Mutating a nanobody against a carrier domain-containing protein

The target was a carrier domain-containing protein from Eubacterium sp. AF36-5BH.

Target sequence: MRRENAVDIKEGVIECIETIISEIVSGIVVDENTLISREIGIDSLGIVSLVLELEDKFEIDLDDYLADIRSCKDVKTLIEVVTKAKNS

Starting nanobody, numbered sequentially along the chain: QVQLQESGGGLVQPGGSLRLSCAASGSDFRSYYFGWYRQAPGKQRELVAAILGLGFAEYADSVKGRFTISRDNAKNTVYLQMNSLKPEDTAVYYCTARRKGSSPEYWGQGTQVTVSS

This is the structural model for those sequences.
Amino acid sequence: MRRENAVDIKEGVIECIETIISEIVSGIVVDENTLISREIGIDSLGIVSLVLELEDKFEIDLDDYLADIRSCKDVKTLIEVVTKAKNS
Amino acid sequence: QVQLQESGGGLVQPGGSLRLSCAASGSDFRSYYFGWYRQAPGKQRELVAAILGLGFAEYADSVKGRFTISRDNAKNTVYLQMNSLKPEDTAVYYCTARRKGSSPEYWGQGTQVTVSS
Repeated sequence: MRRENAVDIKEGVIECIETIISEIVSGIVVDENTLISREIGIDSLGIVSLVLELEDKFEIDLDDYLADIRSCKDVKTLIEVVTKAKNS
Repeated sequence: QVQLQESGGGLVQPGGSLRLSCAASGSDFRSYYFGWYRQAPGKQRELVAAILGLGFAEYADSVKGRFTISRDNAKNTVYLQMNSLKPEDTAVYYCTARRKGSSPEYWGQGTQVTVSS
């Protein structure tokens, strides 16, 4: 398994979020401090869509991290979870 | 490849209940996430419920509190329990499966649910 650097993972996570919210809302700039919430267009099914998008983007299985992902408050925390999953 | 077959649809009065079943065959059931989509006449398909891992189920706001998705790994079957049905729930309901870590999504043929007096 090759380890991706933190910048590649950050950019990929942000891209996944932008993909999901672009079909729901407009004019939102996503960065690592952005809260993952209904205010940016991510509801409970949005979390499902996000997991699926992340699995496709990074070619990883997130099944063991689903509870952690549901608990993420912001993009920074989500990047940490994806980084852990990618490095496992 | 997984193959999906829905059952349990039918005609029901408003306020009634139905349980949809989705039998999965042809592949390792535990390697898949499952969902239920529906499509009403003249409308686009919408995801109404998904179950990713054990205990990770999520719902569209329009069905939350009324619908429950579950999976039985011993029977290779996914269920959608639909309570307090409304006319706006009338649709063809599709079971879907997606292998963990993968993009391809598999679809059943659908089962009609009609909620009418």

All structures and effects on binding were computed, not measured.

1. F56E put a carboxylate in place of a CDR2 ring that rested on the target's Leu66 and Arg70. It was predicted to impair binding severely, and the starting design remained the baseline. No reliable pose emerged. Glutamate might seem a good partner for Arg70, but it probably could not replace the ring's nonpolar contact with Leu66.

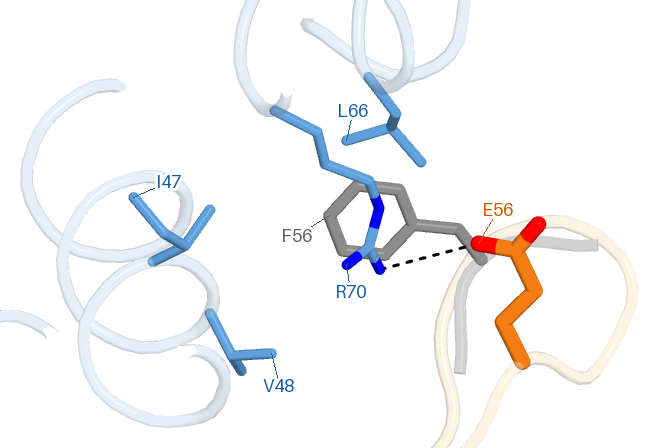
F56E is shown with the old side chain in gray, the new one in orange, and target Ile47, Val48, Leu66 and Arg70 in blue. Each close-up shows one of several predicted models, with close polar atoms joined by dashes; the text counts only contacts that most of the models share.

2. A50I enlarged a CDR2 alanine that sat against target Val48. Predicted binding fell sharply, and the mutation was dropped. The complex could not be modelled with confidence, but a plausible explanation is that this spot had room for a methyl group and not for a branched side chain.

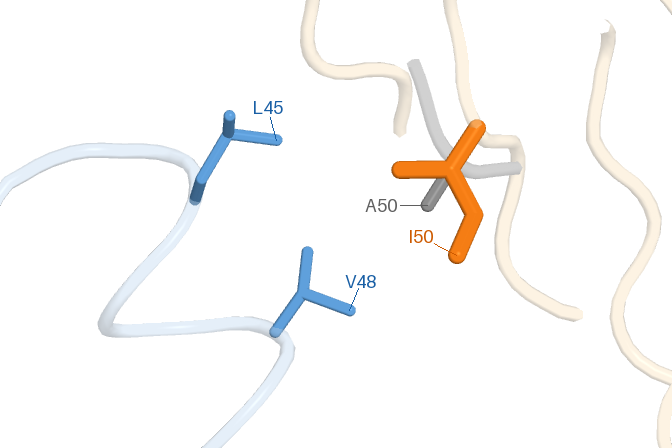
A50I is shown beside target Leu45 and Val48.

3. K100H replaced a CDR3 lysine that lay against target Asp63 and formed a salt bridge with it. The swap was predicted to impair binding, so lysine stayed. His100 only grazed target Asp56, and binder Gly101 lost its backbone hydrogen bond to target Glu55. Binder Ser102 gained contact with target Ser49 and hydrogen bonds to Glu53, which apparently did not make up for those losses.

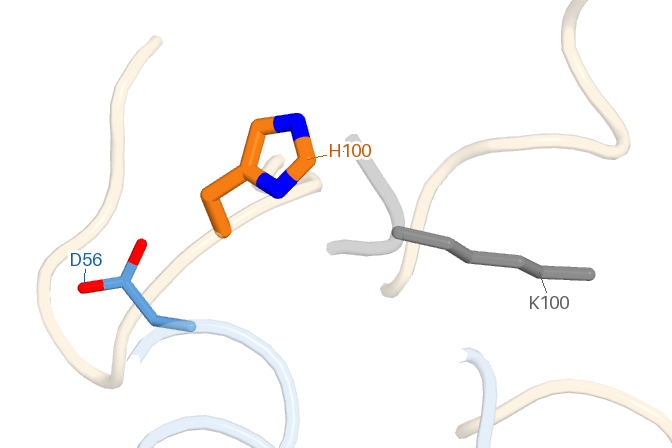
K100H is shown near target Asp56, with the old binder superimposed on the new pose.

4. L52A shortened the CDR2 leucine that nestled among target Val48, Val51 and Leu66. A large loss of binding was predicted, with no dependable pose, and the baseline stood. Alanine was probably too short to cover this hydrophobic patch.

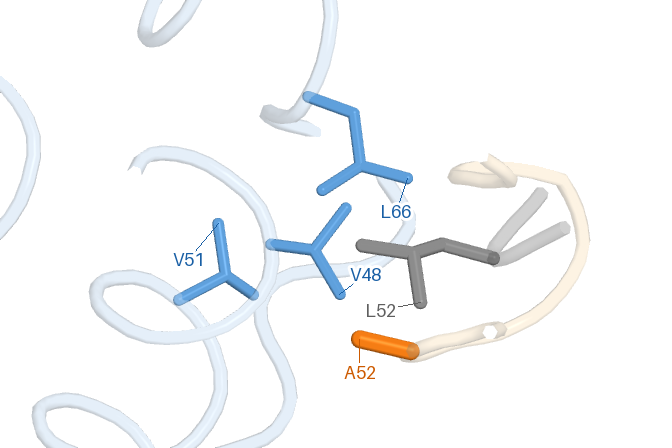
L52A is shown with target Val48, Val51 and Leu66.

5. E58I+G101K changed two loops. In CDR2, Glu58 touched target Ser44 and Val48 and formed a salt bridge with Arg70; in CDR3, the Gly101 backbone hydrogen-bonded to target Glu55. The pair was predicted to impair binding greatly and was discarded. Its pose was uncertain, and either the missing carboxylate or the loss of glycine's flexibility could have been responsible.

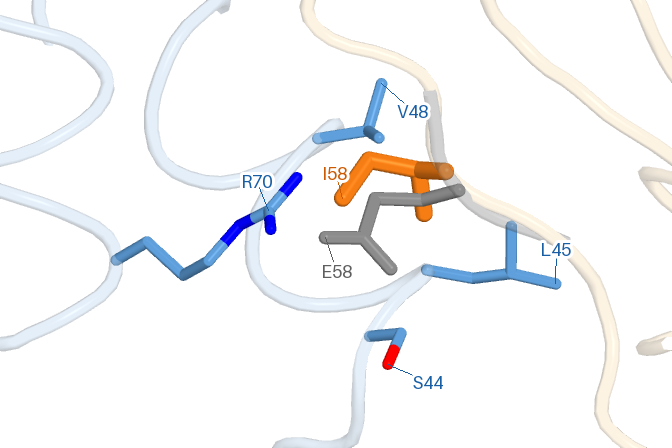
E58I is shown with target Ser44, Leu45, Val48 and Arg70.

6. L52F put an aromatic ring where the binder's leucine met target Val48, Val51 and Leu66. Modelled binding was far weaker, and leucine was retained. No trustworthy pose was available to inspect. Together with L52A, this suggests that the patch needed a particular size and shape as well as hydrophobicity.

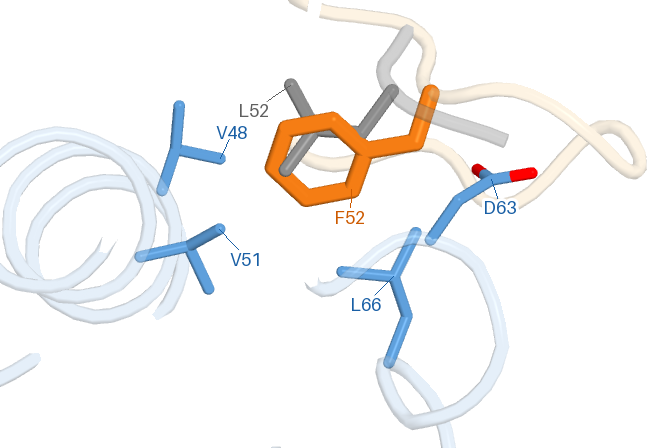
L52F is shown with target Val48, Val51, Asp63 and Leu66.

7. G53Y+E58Y introduced two tyrosines into CDR2, where Gly53 had brushed target Asp63 and Leu66, and Glu58 had contacted target Ser44, Val48 and Arg70. The prediction was a severe impairment, without a clear binding mode, and neither mutation was kept. Tyrosine cannot reproduce the salt bridge to Arg70, though crowding by either ring may also have mattered.

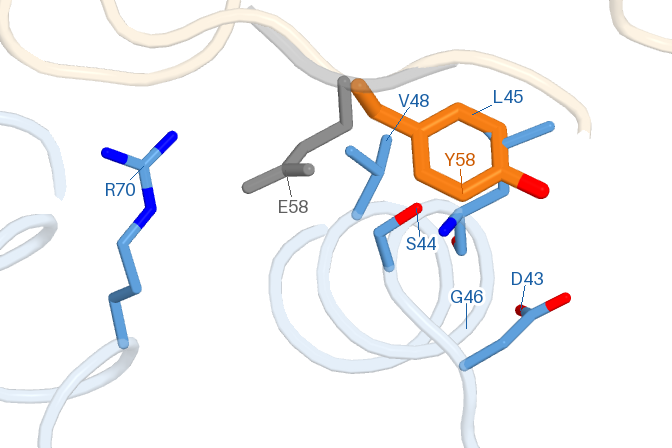
E58Y is shown near target Ser44, Leu45, Val48 and Arg70, with the variant superimposed on the earlier pose.

8. S102G removed the side chain of a CDR3 serine that only skimmed target Glu55. This was predicted to improve binding, and the variant became the baseline. Gly102 made just marginal contact with target Glu55 and Asp56, so direct contacts do not explain the gain. Glycine may have let the loop adopt a more comfortable backbone conformation.

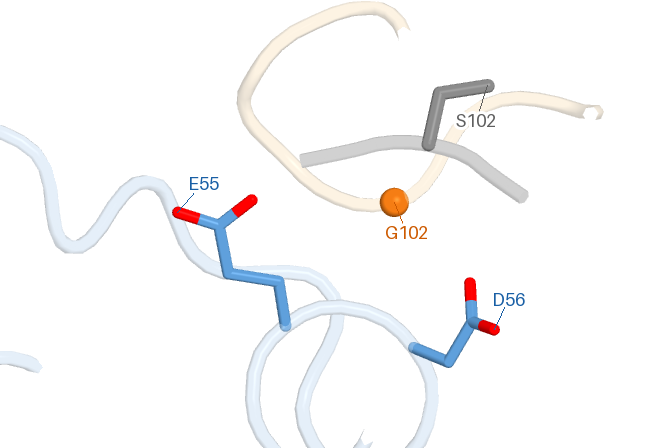
S102G is shown beside target Glu55 and Asp56.

9. S103M placed a long nonpolar side chain at the next CDR3 position, where serine lightly touched target Asp56. Computed binding deteriorated sharply, and the mutation was set aside. Met103 found no consistent contact with the target, and binder Gly53 lost a backbone hydrogen bond to target Asp63. That loss in another loop suggests that methionine disturbed how the nanobody sat.

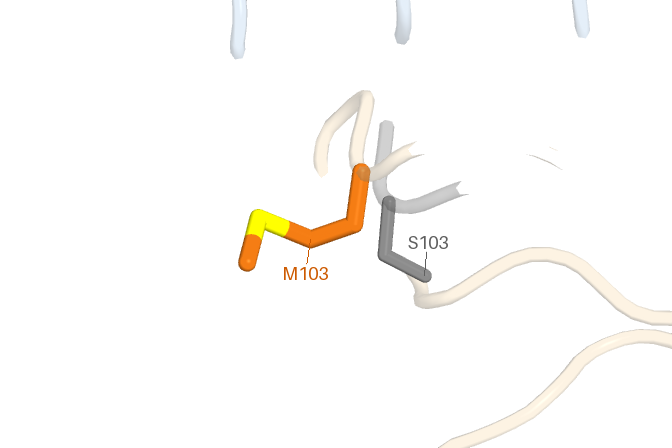
S103M is shown with no target residue near enough to draw.

10. A57L+E58Y altered neighbors in CDR2. Ala57 had little contact with target Arg70, whereas Glu58 formed a salt bridge with it, hydrogen-bonded to target Ser44 and lay against Leu45 and Val48. The combination was predicted to impair binding heavily and was not adopted. It gave no reliable pose. Every variant lacking Glu58 had fared badly, which points to that residue's importance, although each carried a second mutation.

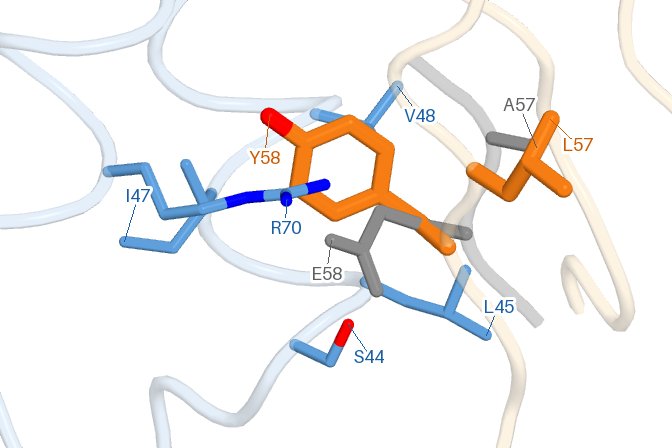
A57L+E58Y is shown with target Ser44, Leu45, Ile47, Val48 and Arg70.

11. Y33R+G53S changed CDR1 and CDR2. Tyr33 had rested on target Leu52 and Glu55, hydrogen-bonding to Glu55 and the Asp63 backbone, while Gly53 used its own backbone to bond to target Asp63. Binding was predicted to improve, and both mutations entered the baseline. Arg33 kept the contacts with target Leu52 and Glu55 and formed salt bridges with Glu55, Asp61 and Asp63; Ser53 merely grazed target Leu66. Binder Leu52, Phe56 and Lys100 gained contacts with target Leu52, Val48 and Asp61, respectively, while binder Arg98 lost a salt bridge to target Asp56 and Gly101 lost its bond to target Glu55. A positive charge within this acidic cluster is an appealing explanation, but neither mutation was tested alone.

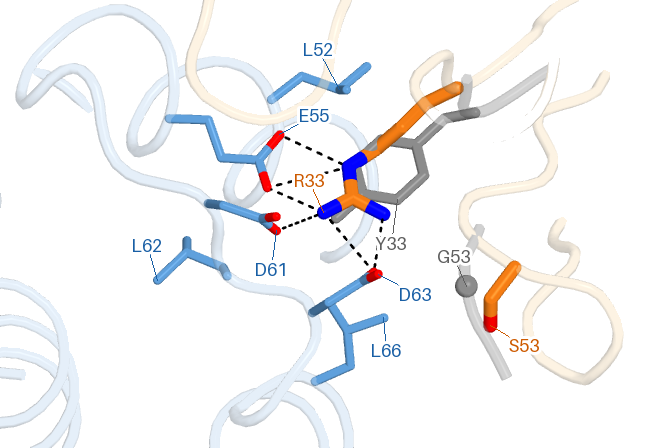
Y33R+G53S is shown with target Leu52, Glu55, Asp61, Asp63 and Leu66.

12. F56Y+S103G added a hydroxyl to the CDR2 ring lying on target Val48, Leu66 and Arg70, and removed the CDR3 side chain that skimmed target Asp56. Together they were predicted to improve binding and were carried forward. Tyr56 kept the ring's partners, and the Gly103 backbone hydrogen-bonded to target Asp56, although binder Arg33 no longer packed closely against target Glu55. Glycine may have eased the backbone's approach, but its contribution cannot be separated from the tyrosine's.

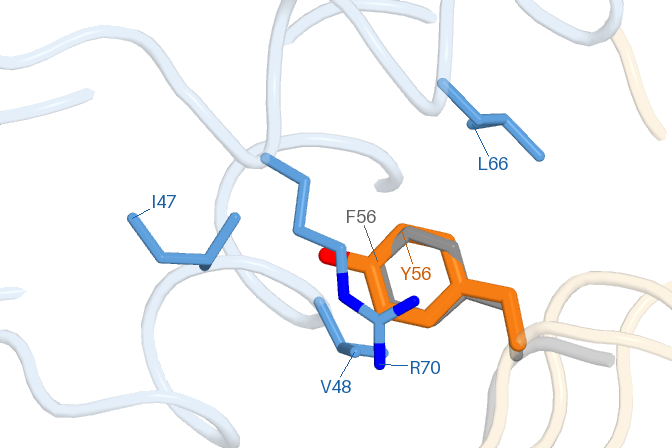
F56Y is shown with target Ile47, Val48, Leu66 and Arg70.

13. Y56F+G102E took the hydroxyl off the ring contacting target Val48, Leu66 and Arg70, and replaced the CDR3 glycine that brushed target Glu55 and Asp56. Predicted binding suffered greatly, so the baseline was unchanged. Phe56 retained Leu66 and Arg70 but lost Val48, which binder Ala50 now touched, and the Leu52 residues of the two chains lost their packing. Glu102 made only glancing contact with Glu55 and Asp56. Since Phe56 had served in earlier baselines, charge repulsion or reduced flexibility at position 102 seems the likelier cause, though it was not isolated.

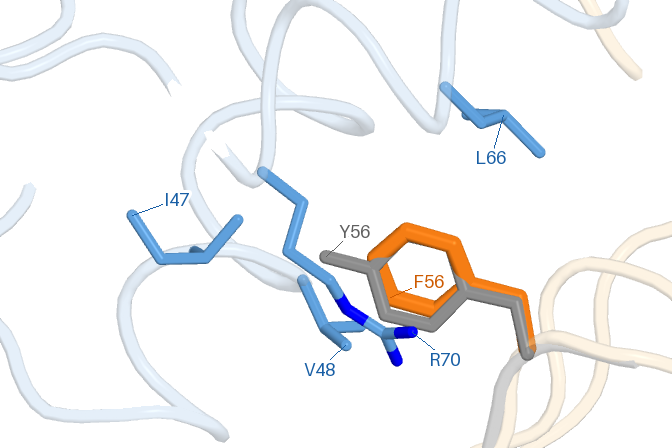
Y56F is shown with target Ile47, Val48, Leu66 and Arg70.

14. Y59I+G103D replaced a CDR2 tyrosine at the edge of target Ser44 and Leu45, along with the CDR3 glycine bonded to target Asp56. A major impairment of binding was predicted, and both were dropped. With the pose unresolved, repulsion between Asp103 and target Asp56 is only a reasonable guess; losing the tyrosine could also have hurt.

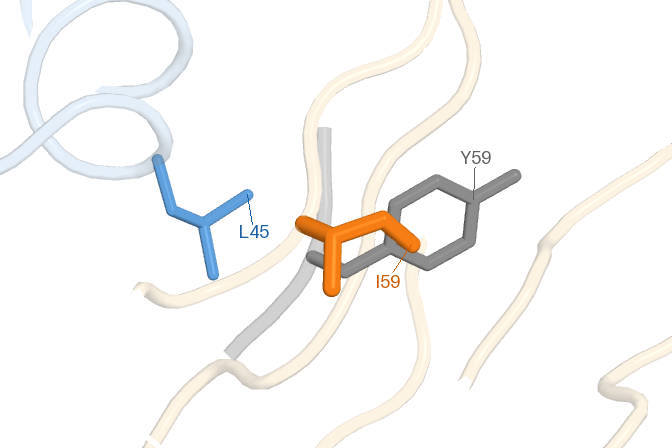
Y59I is shown beside target Leu45.

15. R98G+G101V changed CDR3 at two points. Arg98 lay on target Leu52 and formed a salt bridge with Glu53, while Gly101 lightly touched target Glu55, Glu59, Ile60 and Asp61. The pair was predicted to impair binding drastically and was not kept. No convincing complex emerged. Removing arginine sacrificed both packing and charge, and valine may have strained the loop.

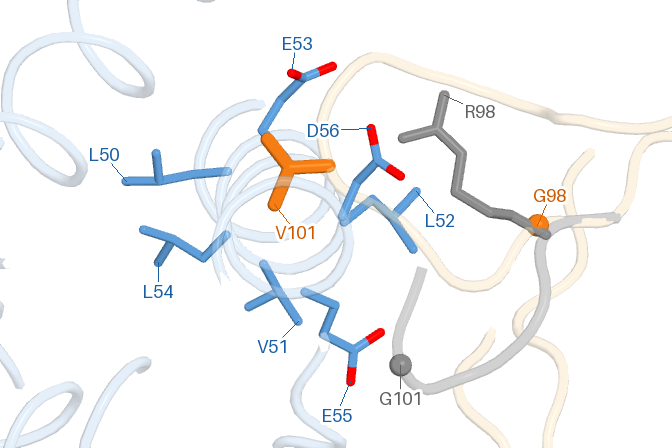
R98G+G101V is shown near target Leu52, Glu53, Glu55 and Asp56, with the variant superimposed on the earlier pose.

16. G101N+G103A gave side chains to two CDR3 glycines, the first close to target Glu55 and the Glu59 to Asp61 stretch, the second hydrogen-bonded to target Asp56. Binding was predicted to be much poorer, and the baseline held. The pose was too uncertain to interpret, but such modest side chains doing so much harm suggests that at least one position needed glycine's small size or backbone freedom.

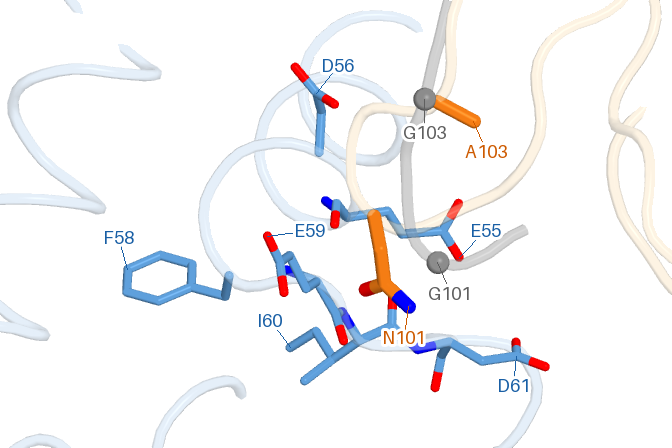
G101N+G103A is shown near target Glu55, Asp56, Glu59, Ile60 and Asp61, with the variant superimposed on the earlier pose.

The best design was the one from trial 12, carrying Y33R+G53S+F56Y+S102G+S103G. It had a confidently modelled interface and was predicted to bind far better than the starting nanobody.

Its sequence: QVQLQESGGGLVQPGGSLRLSCAASGSDFRSYRFGWYRQAPGKQRELVAAILSLGYAEYADSVKGRFTISRDNAKNTVYLQMNSLKPEDTAVYYCTARRKGGGPEYWGQGTQVTVSS

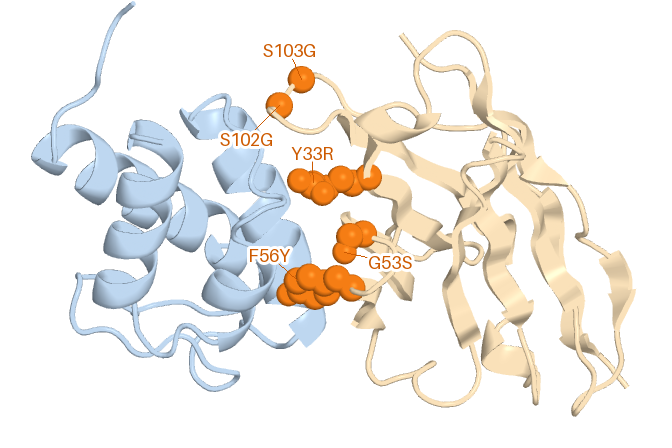
The whole final complex is shown with the target in pale blue, the binder in pale orange, and side chains that differ from the start as orange spheres.

Against this target, the predictions favored a closely fitted hydrophobic center. Binder Leu52 covered target Val48, Val51, Leu52 and Leu66, and neither alanine nor phenylalanine could stand in for it. Beside it, the binder did best with an aromatic ring at position 56, over target Leu66 and Arg70, and a small residue at 50. Framework Leu47, which was never varied, covered target Leu45.

Around that center, the predictions favored complementary charges: binder Glu58 opposite target Arg70, Arg33 among target Glu55, Asp61 and Asp63, Arg98 opposite target Glu53, and Lys100 opposite target Asp63. They also favored glycines at binder positions 101 to 103, with the last offering its backbone to target Asp56. The changes to avoid were breaking those charge pairs, adding bulk at 50 or 52, putting glutamate at 56, and placing bulky or acidic side chains in the glycine stretch. The evidence was most direct at positions 50, 52, 56, 100, 102 and 103, each of which was mutated alone at least once.